# Mutating a minibinder against methylmalonyl-CoA epimerase

The starting design is a 94-residue minibinder with three helices. Helix 1 lies across strands of the target, methylmalonyl-CoA epimerase, while the binder's N-terminal loop and other helices touch the surrounding loops and helices. All structures and binding effects here are computed, not measured.

Target sequence: MHIHHIAIAVKDLDEALEFYHDALGATVSERHAVPAEGVEIAFLPLGEIKVELLQPLDPNNGIGRFIEKRGEGIHHFCVQVEDIAATVAQLQTAGARLATEIRDHPDGTRYAFVHPKSTHGVLLELYQPPIT

Starting binder sequence: SQFDFESADDLEPLLEVFLEHAAIEAEQLQDIIDKKPLSPEKRKRALELLAEARSYIAQGEKIAHEGIKSVEHAISIMERLLGAFREIKRILAQ

The two are predicted to dock like this:
């Protein structure tokens, strides 16, 4: 298993990129607005994983309220797993709480969320890519 | 309920990521409906359900934008959205 992505809520992408791109040296592979989600996103590949910086387009939307309540920081992260059904079964045997059942996209992608009560407050996504 | 939440603060980040997944699924289903040979009746029903799902996405986005006032209401929207997707997939599998 490995981290697929880490999503970080930031107030201002330009300021965040002064650290992540200019100071740290991370590459920006993509940057664009997603009006339907109310965010501007920058993707920063760091080896096999991707950092996603999320700036709210409206400070009162969901990402904006996250920042207001909790400050800037990790919104969620996604772990890619080889077999999500086996991973979920293992977590449940260990007493972990799922936030969702395993779900499927039409393309064969599978995902689930672990309840923050089990992760010490982090929204954790489990992800399995389509089997080819 | 498929969703086990007592706190709006815990549910709000999930609702946001859930709606991102829902938007992706809606686009993938739209593409399948457009390309798959379907009877006019099946196509009409699938498109009606997809429009219903998009309406639930918009309602969920409004809840996410304004803040969750009722955990039960937010969960109800998420469950109705998943129900619509499940029914579309059933039609497409026939």
């Amino acid at each position: 298993m490995h981290i697929h992505h880490i999503a970080i809520a930031v107030k201002d992408l330009d300021e965040a990129l002064e650290f992540y791109h200019d100071a740290l040296g991370a590459t920006v592979s993509e940057r664009h607005a997603v009006p339907a989600e109310g965010v501007e996103i920058a993707f920063l590949p760091l080896g096999e994983i991707k950092v996603e910086l999320l700036q709210p387009l409206d400070p009162n939307n969901g990402i904006g309220r996250f920042i207001e309540k909790r400050g800037e920081g990790i919104h969620h992260f996604c772990v890619q797993v080889e077999d999500i059904a086996a991973t979920v079964a293992q977590l449940q045997t260990a007493g972990a709480r799922l936030a969702t059942e395993i779900r499927d996209h039409p393309d064969g992608t599978r995902y689930a969320f672990v309840h923050p009560k089990s992760t010490h407050g982090v929204l954790l996504e489990l992800y399995q890519p389509p089997i080819t | 309920s498929q969703f086990d939440f007592e706190s709006a603060d815990d549910l709000e980040p999930l609702l946001e990521v859930f709606l991102e997944h829902a938007a992706i699924e809606a686009e993938q289903l739209q593409d399948i409906i457009d390309k798959k040979p379907l009877s006019p009746e099946k196509r009409k029903r699938a498109l009606e359900l997809l429009a219903e799902a998009r309406s639930y996405i918009a309602q969920g986005e409004k809840i996410a934008h304004e803040g969750i006032k009722s955990v039960e209401h937010a969960i109800s929207i998420m469950e109705r959205l998943l129900g619509a997707f499940r029914e579309i997939k059933r039609i497409l599998a026939q």

Mutations are always in the binder. Each variant is made from, and compared with, the best design so far, called the template.

## 1. What do F5T and K89R do together?

The pair is computed to be strongly unfavorable. In the template, F5 rests against target A99 and H115, and K89 in helix 3 hydrogen-bonds to the backbone of target D104. The variant cannot be placed reliably. Losing the aromatic ring may loosen the N-terminal loop, but either mutation could be responsible.

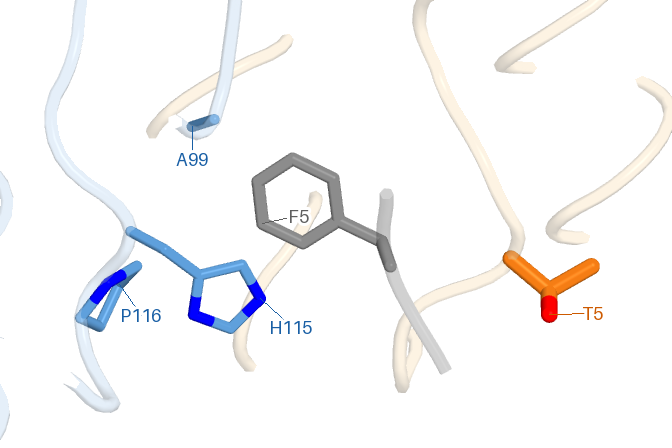
F5T, overlaid on the template's pose near target A99, H115 and P116, with the old side chain gray, the new orange and the target blue. Dashes in these pictures mark polar contacts in a single prediction; the description keeps to bonds found in a majority of the models.

## 2. Does L19Q matter?

L19Q is computed to be roughly neutral. This helix 1 leucine only grazes target E37, and glutamine finds no lasting partner. Binder E12 also loses its salt bridge to target K69, at little apparent cost.

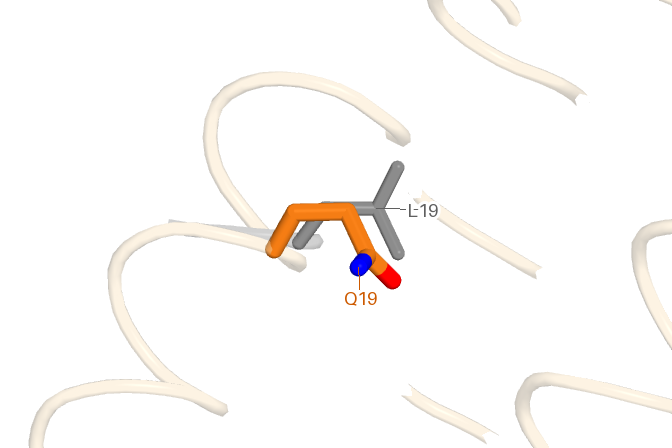
L19Q, with no target residue near enough to draw.

## 3. How does D10N fare?

It is computed to be highly unfavorable, leaving no dependable pose. D10, early in helix 1, merely brushes target R70, H115, P116 and K117. Removing a negative charge near basic residues is a tempting explanation, but such faint contacts do not account for the result.

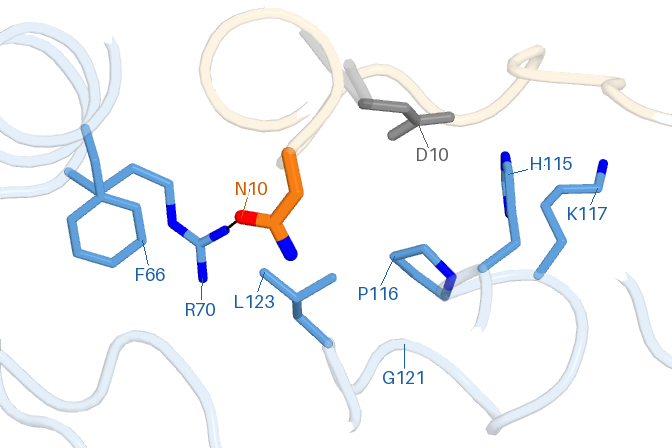
D10N near target R70, H115, P116 and K117.

## 4. What follows from P13G?

This mutation is computed to be very unfavorable. P13 in helix 1 nestles against target F66 and H75, whereas the variant has no convincing placement. Glycine removes the nonpolar ring and makes the backbone more flexible, and either change could matter.

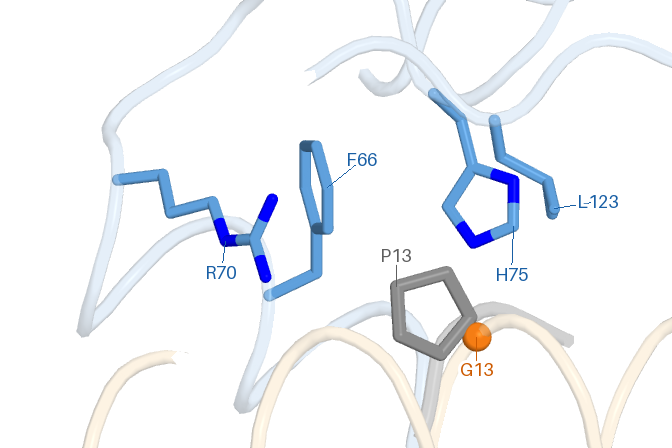
P13G, overlaid on the template's pose beside target F66, H75 and L123.

## 5. What happens with E16N and E25D?

Together they are computed to be about neutral. In helix 1, E16 packs against target G62 and I63 and hydrogen-bonds to H75 and the I63 backbone; asparagine retains only the I63 packing. Binder position 25 trades target P106 for packing and a hydrogen bond with H105. Either E16's hydrogen bonds contribute little, or other changes offset their loss.

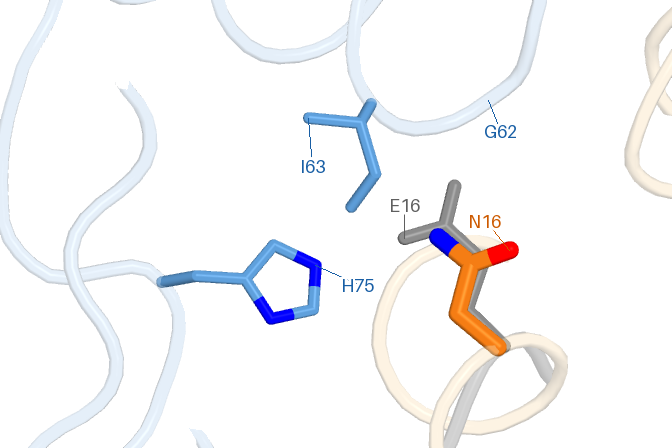
E16N beside target G62, I63 and H75.

## 6. What about E16F?

E16F is computed to be strongly favorable and gives a new template. Phenylalanine forfeits glutamate's hydrogen bonds but lies against target E37, V39, L54, I63 and H75. Valine, leucine and isoleucine form a hydrophobic patch, and covering it with a ring probably pays better than holding a carboxylate there, partly stripped of water.

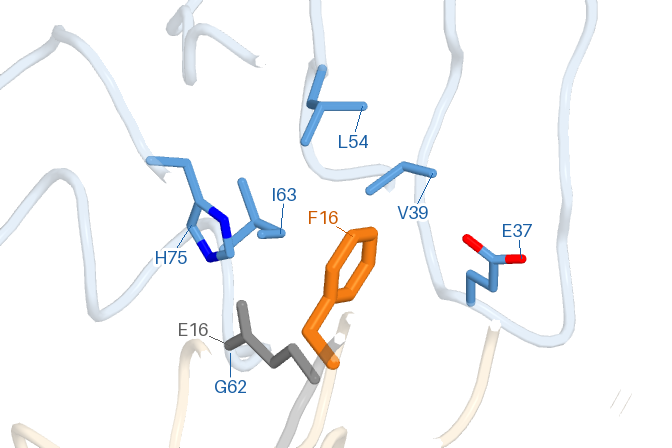
E16F among target E37, V39, L54, I63 and H75.

## 7. How does D4Y affect the design?

The change is computed to be unfavorable. D4, in the N-terminal loop, forms a salt bridge with target R97. Tyrosine has backbone hydrogen bonds with target R97 and H115 but cannot supply the charge pairing, which likely explains the setback.

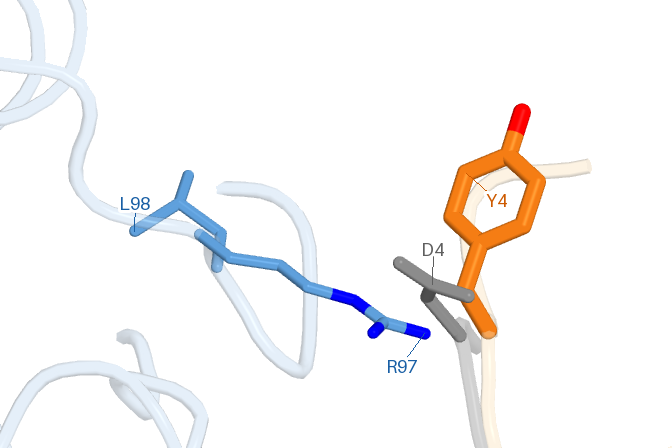
D4Y next to target R97 and L98.

## 8. What comes of combining F3V and L29F?

The combination is computed to be highly unfavorable, with no trustworthy pose. F3 in the N-terminal loop ordinarily contacts target T100, and L29 in helix 1 meets target P106. Shrinking one could leave a gap and enlarging the other could crowd the target, but their effects cannot be separated.

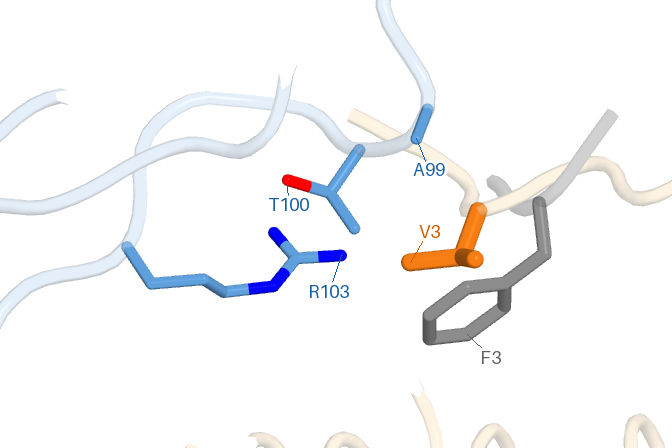
F3V, overlaid on the template's pose near target A99, T100 and R103.

## 9. What does the charge reversal E20R do?

E20R is computed to be favorable and joins E16F in the template. The helix 1 glutamate sits close to target E37, another negative charge. Arginine instead forms salt bridges with target E37 and E52, apparently turning repulsion into attraction.

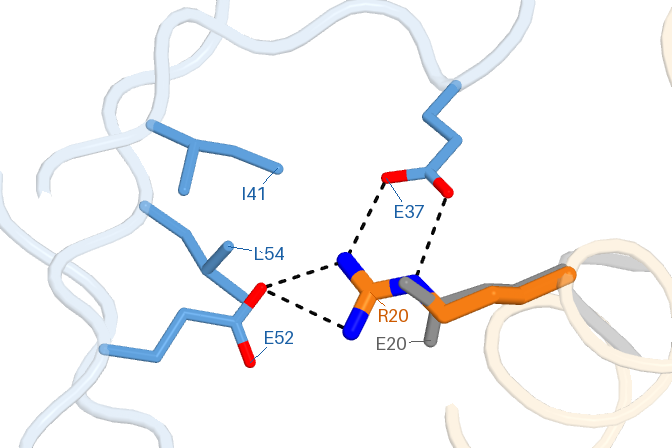
E20R with target E37, I41, E52 and L54.

## 10. What is the effect of D9W?

Tryptophan here is computed to be very unfavorable. D9 in helix 1 makes a salt bridge with target K69 and a backbone hydrogen bond with target R70. The variant's placement is uncertain, so lost charge and added bulk both remain possible causes.

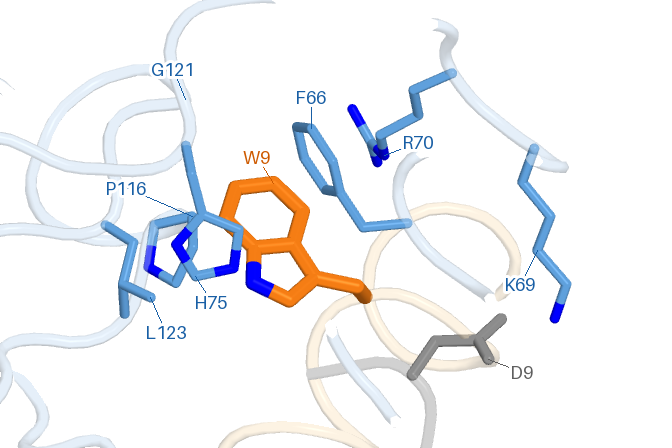
D9W near target F66, K69 and R70.

## 11. How do F16N and R20Y fare as a pair?

They are computed to be strongly unfavorable. Binder N16 contacts target G62 and I63 but does not reach V39 or L54. Binder Y20 touches target E37 without arginine's salt bridges. Both losses plausibly contribute, though this variant cannot apportion them.

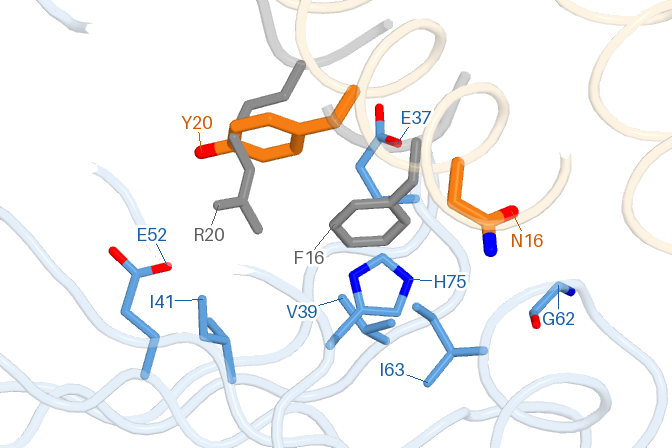
F16N and R20Y with target E37, V39, E52, G62 and I63.

## 12. And R20N alone?

On its own, R20N is computed to be highly unfavorable. The short, neutral asparagine still meets target E37, but the salt bridges to E37 and E52 disappear. With binder F16 unchanged, this suggests that arginine's charge and reach matter in their own right.

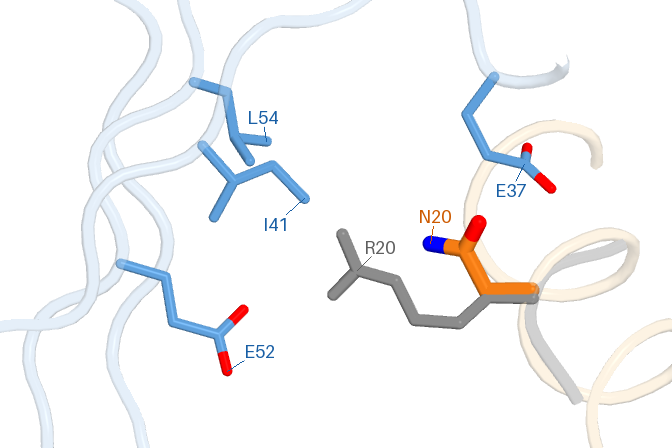
R20N beside target E37, I41, E52 and L54.

## 13. What does E12W change?

E12W is computed to be unfavorable. In the current template, E12 in helix 1 forms a salt bridge with target R65. Tryptophan instead leans on target G62, I63 and F66, and binder A64 loses its backbone hydrogen bond with R65. The added packing seems not to repay those polar losses.

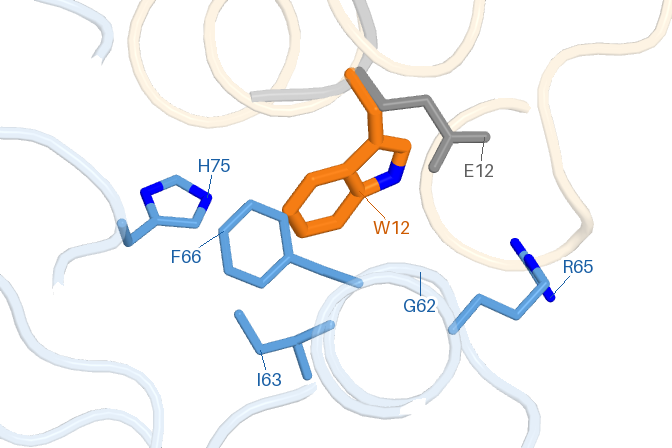
E12W among target G62, I63, R65 and F66.

## 14. What happens when A23R accompanies R86D?

The pair is computed to be favorable, and both enter the template. In helix 1, A23 has no stable target partner, while arginine reaches target A36 and forms a salt bridge with E37. In helix 3, R86D replaces a like-charge encounter with target R103 by a salt bridge. Both improve the charge match, so neither can take sole credit.

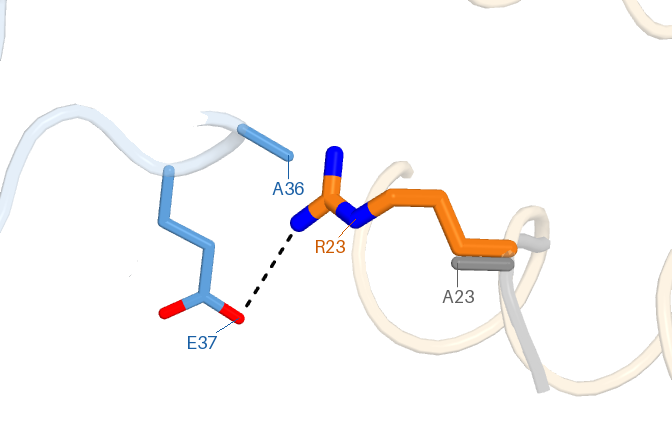
A23R next to target A36 and E37.

## 15. Does D10Y make a difference?

It is computed to be essentially neutral, so D10 stays. Tyrosine settles against target H115, P116 and K117, which aspartate only skims, without a predicted gain. Tyrosine is also uncharged, so charge loss alone is a poor explanation for D10N, although the templates differ.

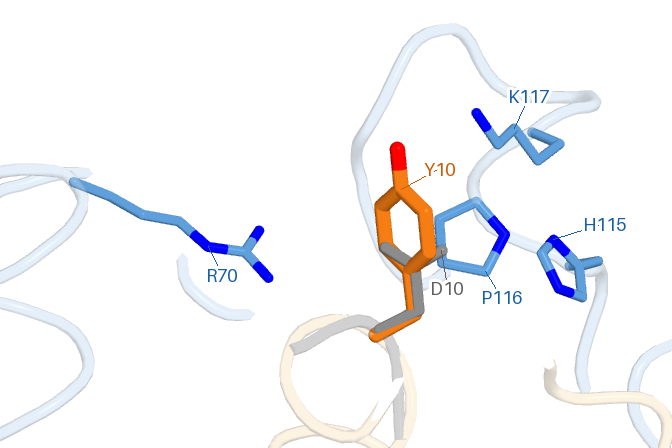
D10Y near target R70, H115, P116 and K117.

## 16. What about R20Y with A64N?

This variant is computed to be unfavorable. Binder Y20 hardly reaches target E37, and arginine's salt bridges are gone. In helix 2, N64 preserves alanine's backbone hydrogen bonds with target G62 and R65. That makes R20Y the likelier cause, though it is not isolated here.

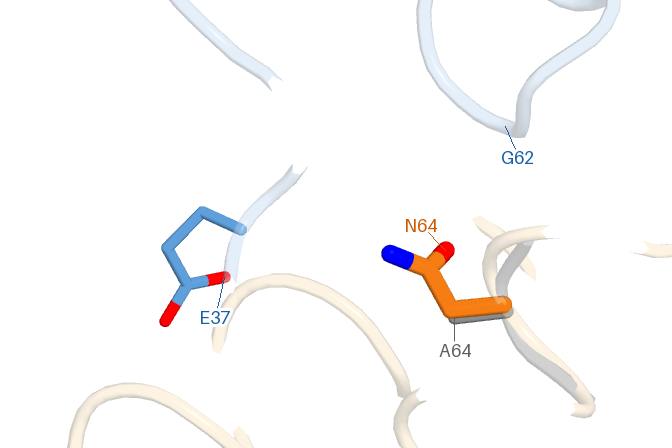
A64N with target E37 and G62.

## 17. How does the design respond to E66S?

The response is computed to be close to neutral, and the template stands. Glutamate and serine at this helix 2 position both make only glancing contact with target R65, suggesting a peripheral role.

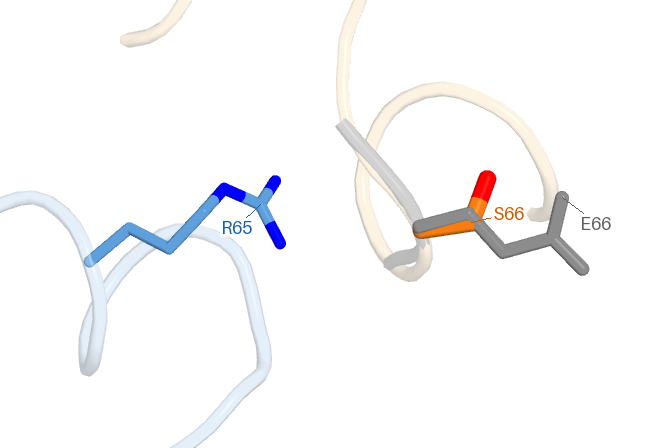
E66S beside target R65.

## 18. What does P13L do?

P13L is computed to be about neutral and is not carried forward. Leucine covers target F66, H75 and L123, just as proline does in this template. Set beside P13G, this suggests that nonpolar packing matters more than proline's particular backbone shape.

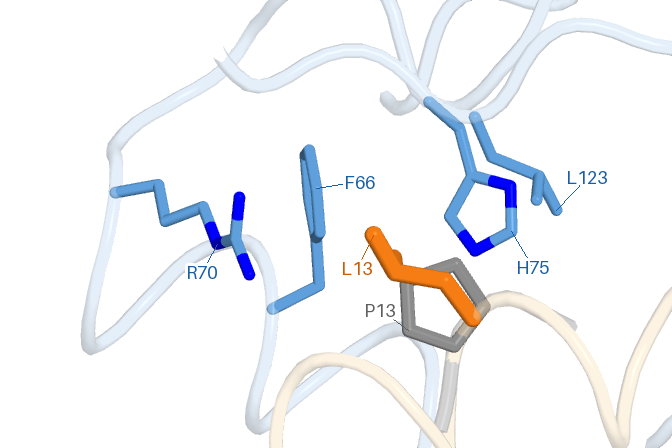
P13L among target F66, R70, H75 and L123.

## The best design and what the target wants

The best design carries E16F, E20R, A23R and R86D. Relative to the start, this set is computed to be strongly favorable, and the interface is confidently predicted.

Final binder sequence: SQFDFESADDLEPLLFVFLRHARIEAEQLQDIIDKKPLSPEKRKRALELLAEARSYIAQGEKIAHEGIKSVEHAISIMERLLGAFDEIKRILAQ

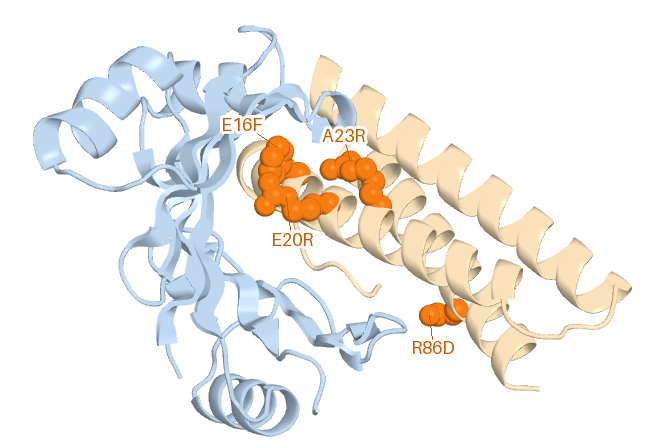
The final complex, with the target pale blue, the binder pale orange and side chains that differ from the start as orange spheres.

The predictions favor a helix 1 that combines nonpolar packing with matched charges. The clearest preferences are phenylalanine at binder position 16, over target V39, L54 and I63, and arginine at 20, facing target E37 and E52. Position 13 accepts proline or leucine. Binder L14, V17 and H21 also pack around target F113, though no variant tests them.

Around that center, the predictions favor acidic side chains at binder positions 4, 9 and 12, facing target R97, K69 and R65 respectively. Arginine at 23 and aspartate at 86 are supported as a pair.

They argue against aromatic replacements at 4, 9 and 12, glycine at 13, an acidic or neutral residue at 20 and, for unclear reasons, asparagine at 10. The loop phenylalanines at 3 and 5 are worth keeping, although that evidence comes only from paired mutations. Extra bulk alone is not rewarded: the ring that improves predicted binding is the one that covers the hydrophobic patch opposite position 16.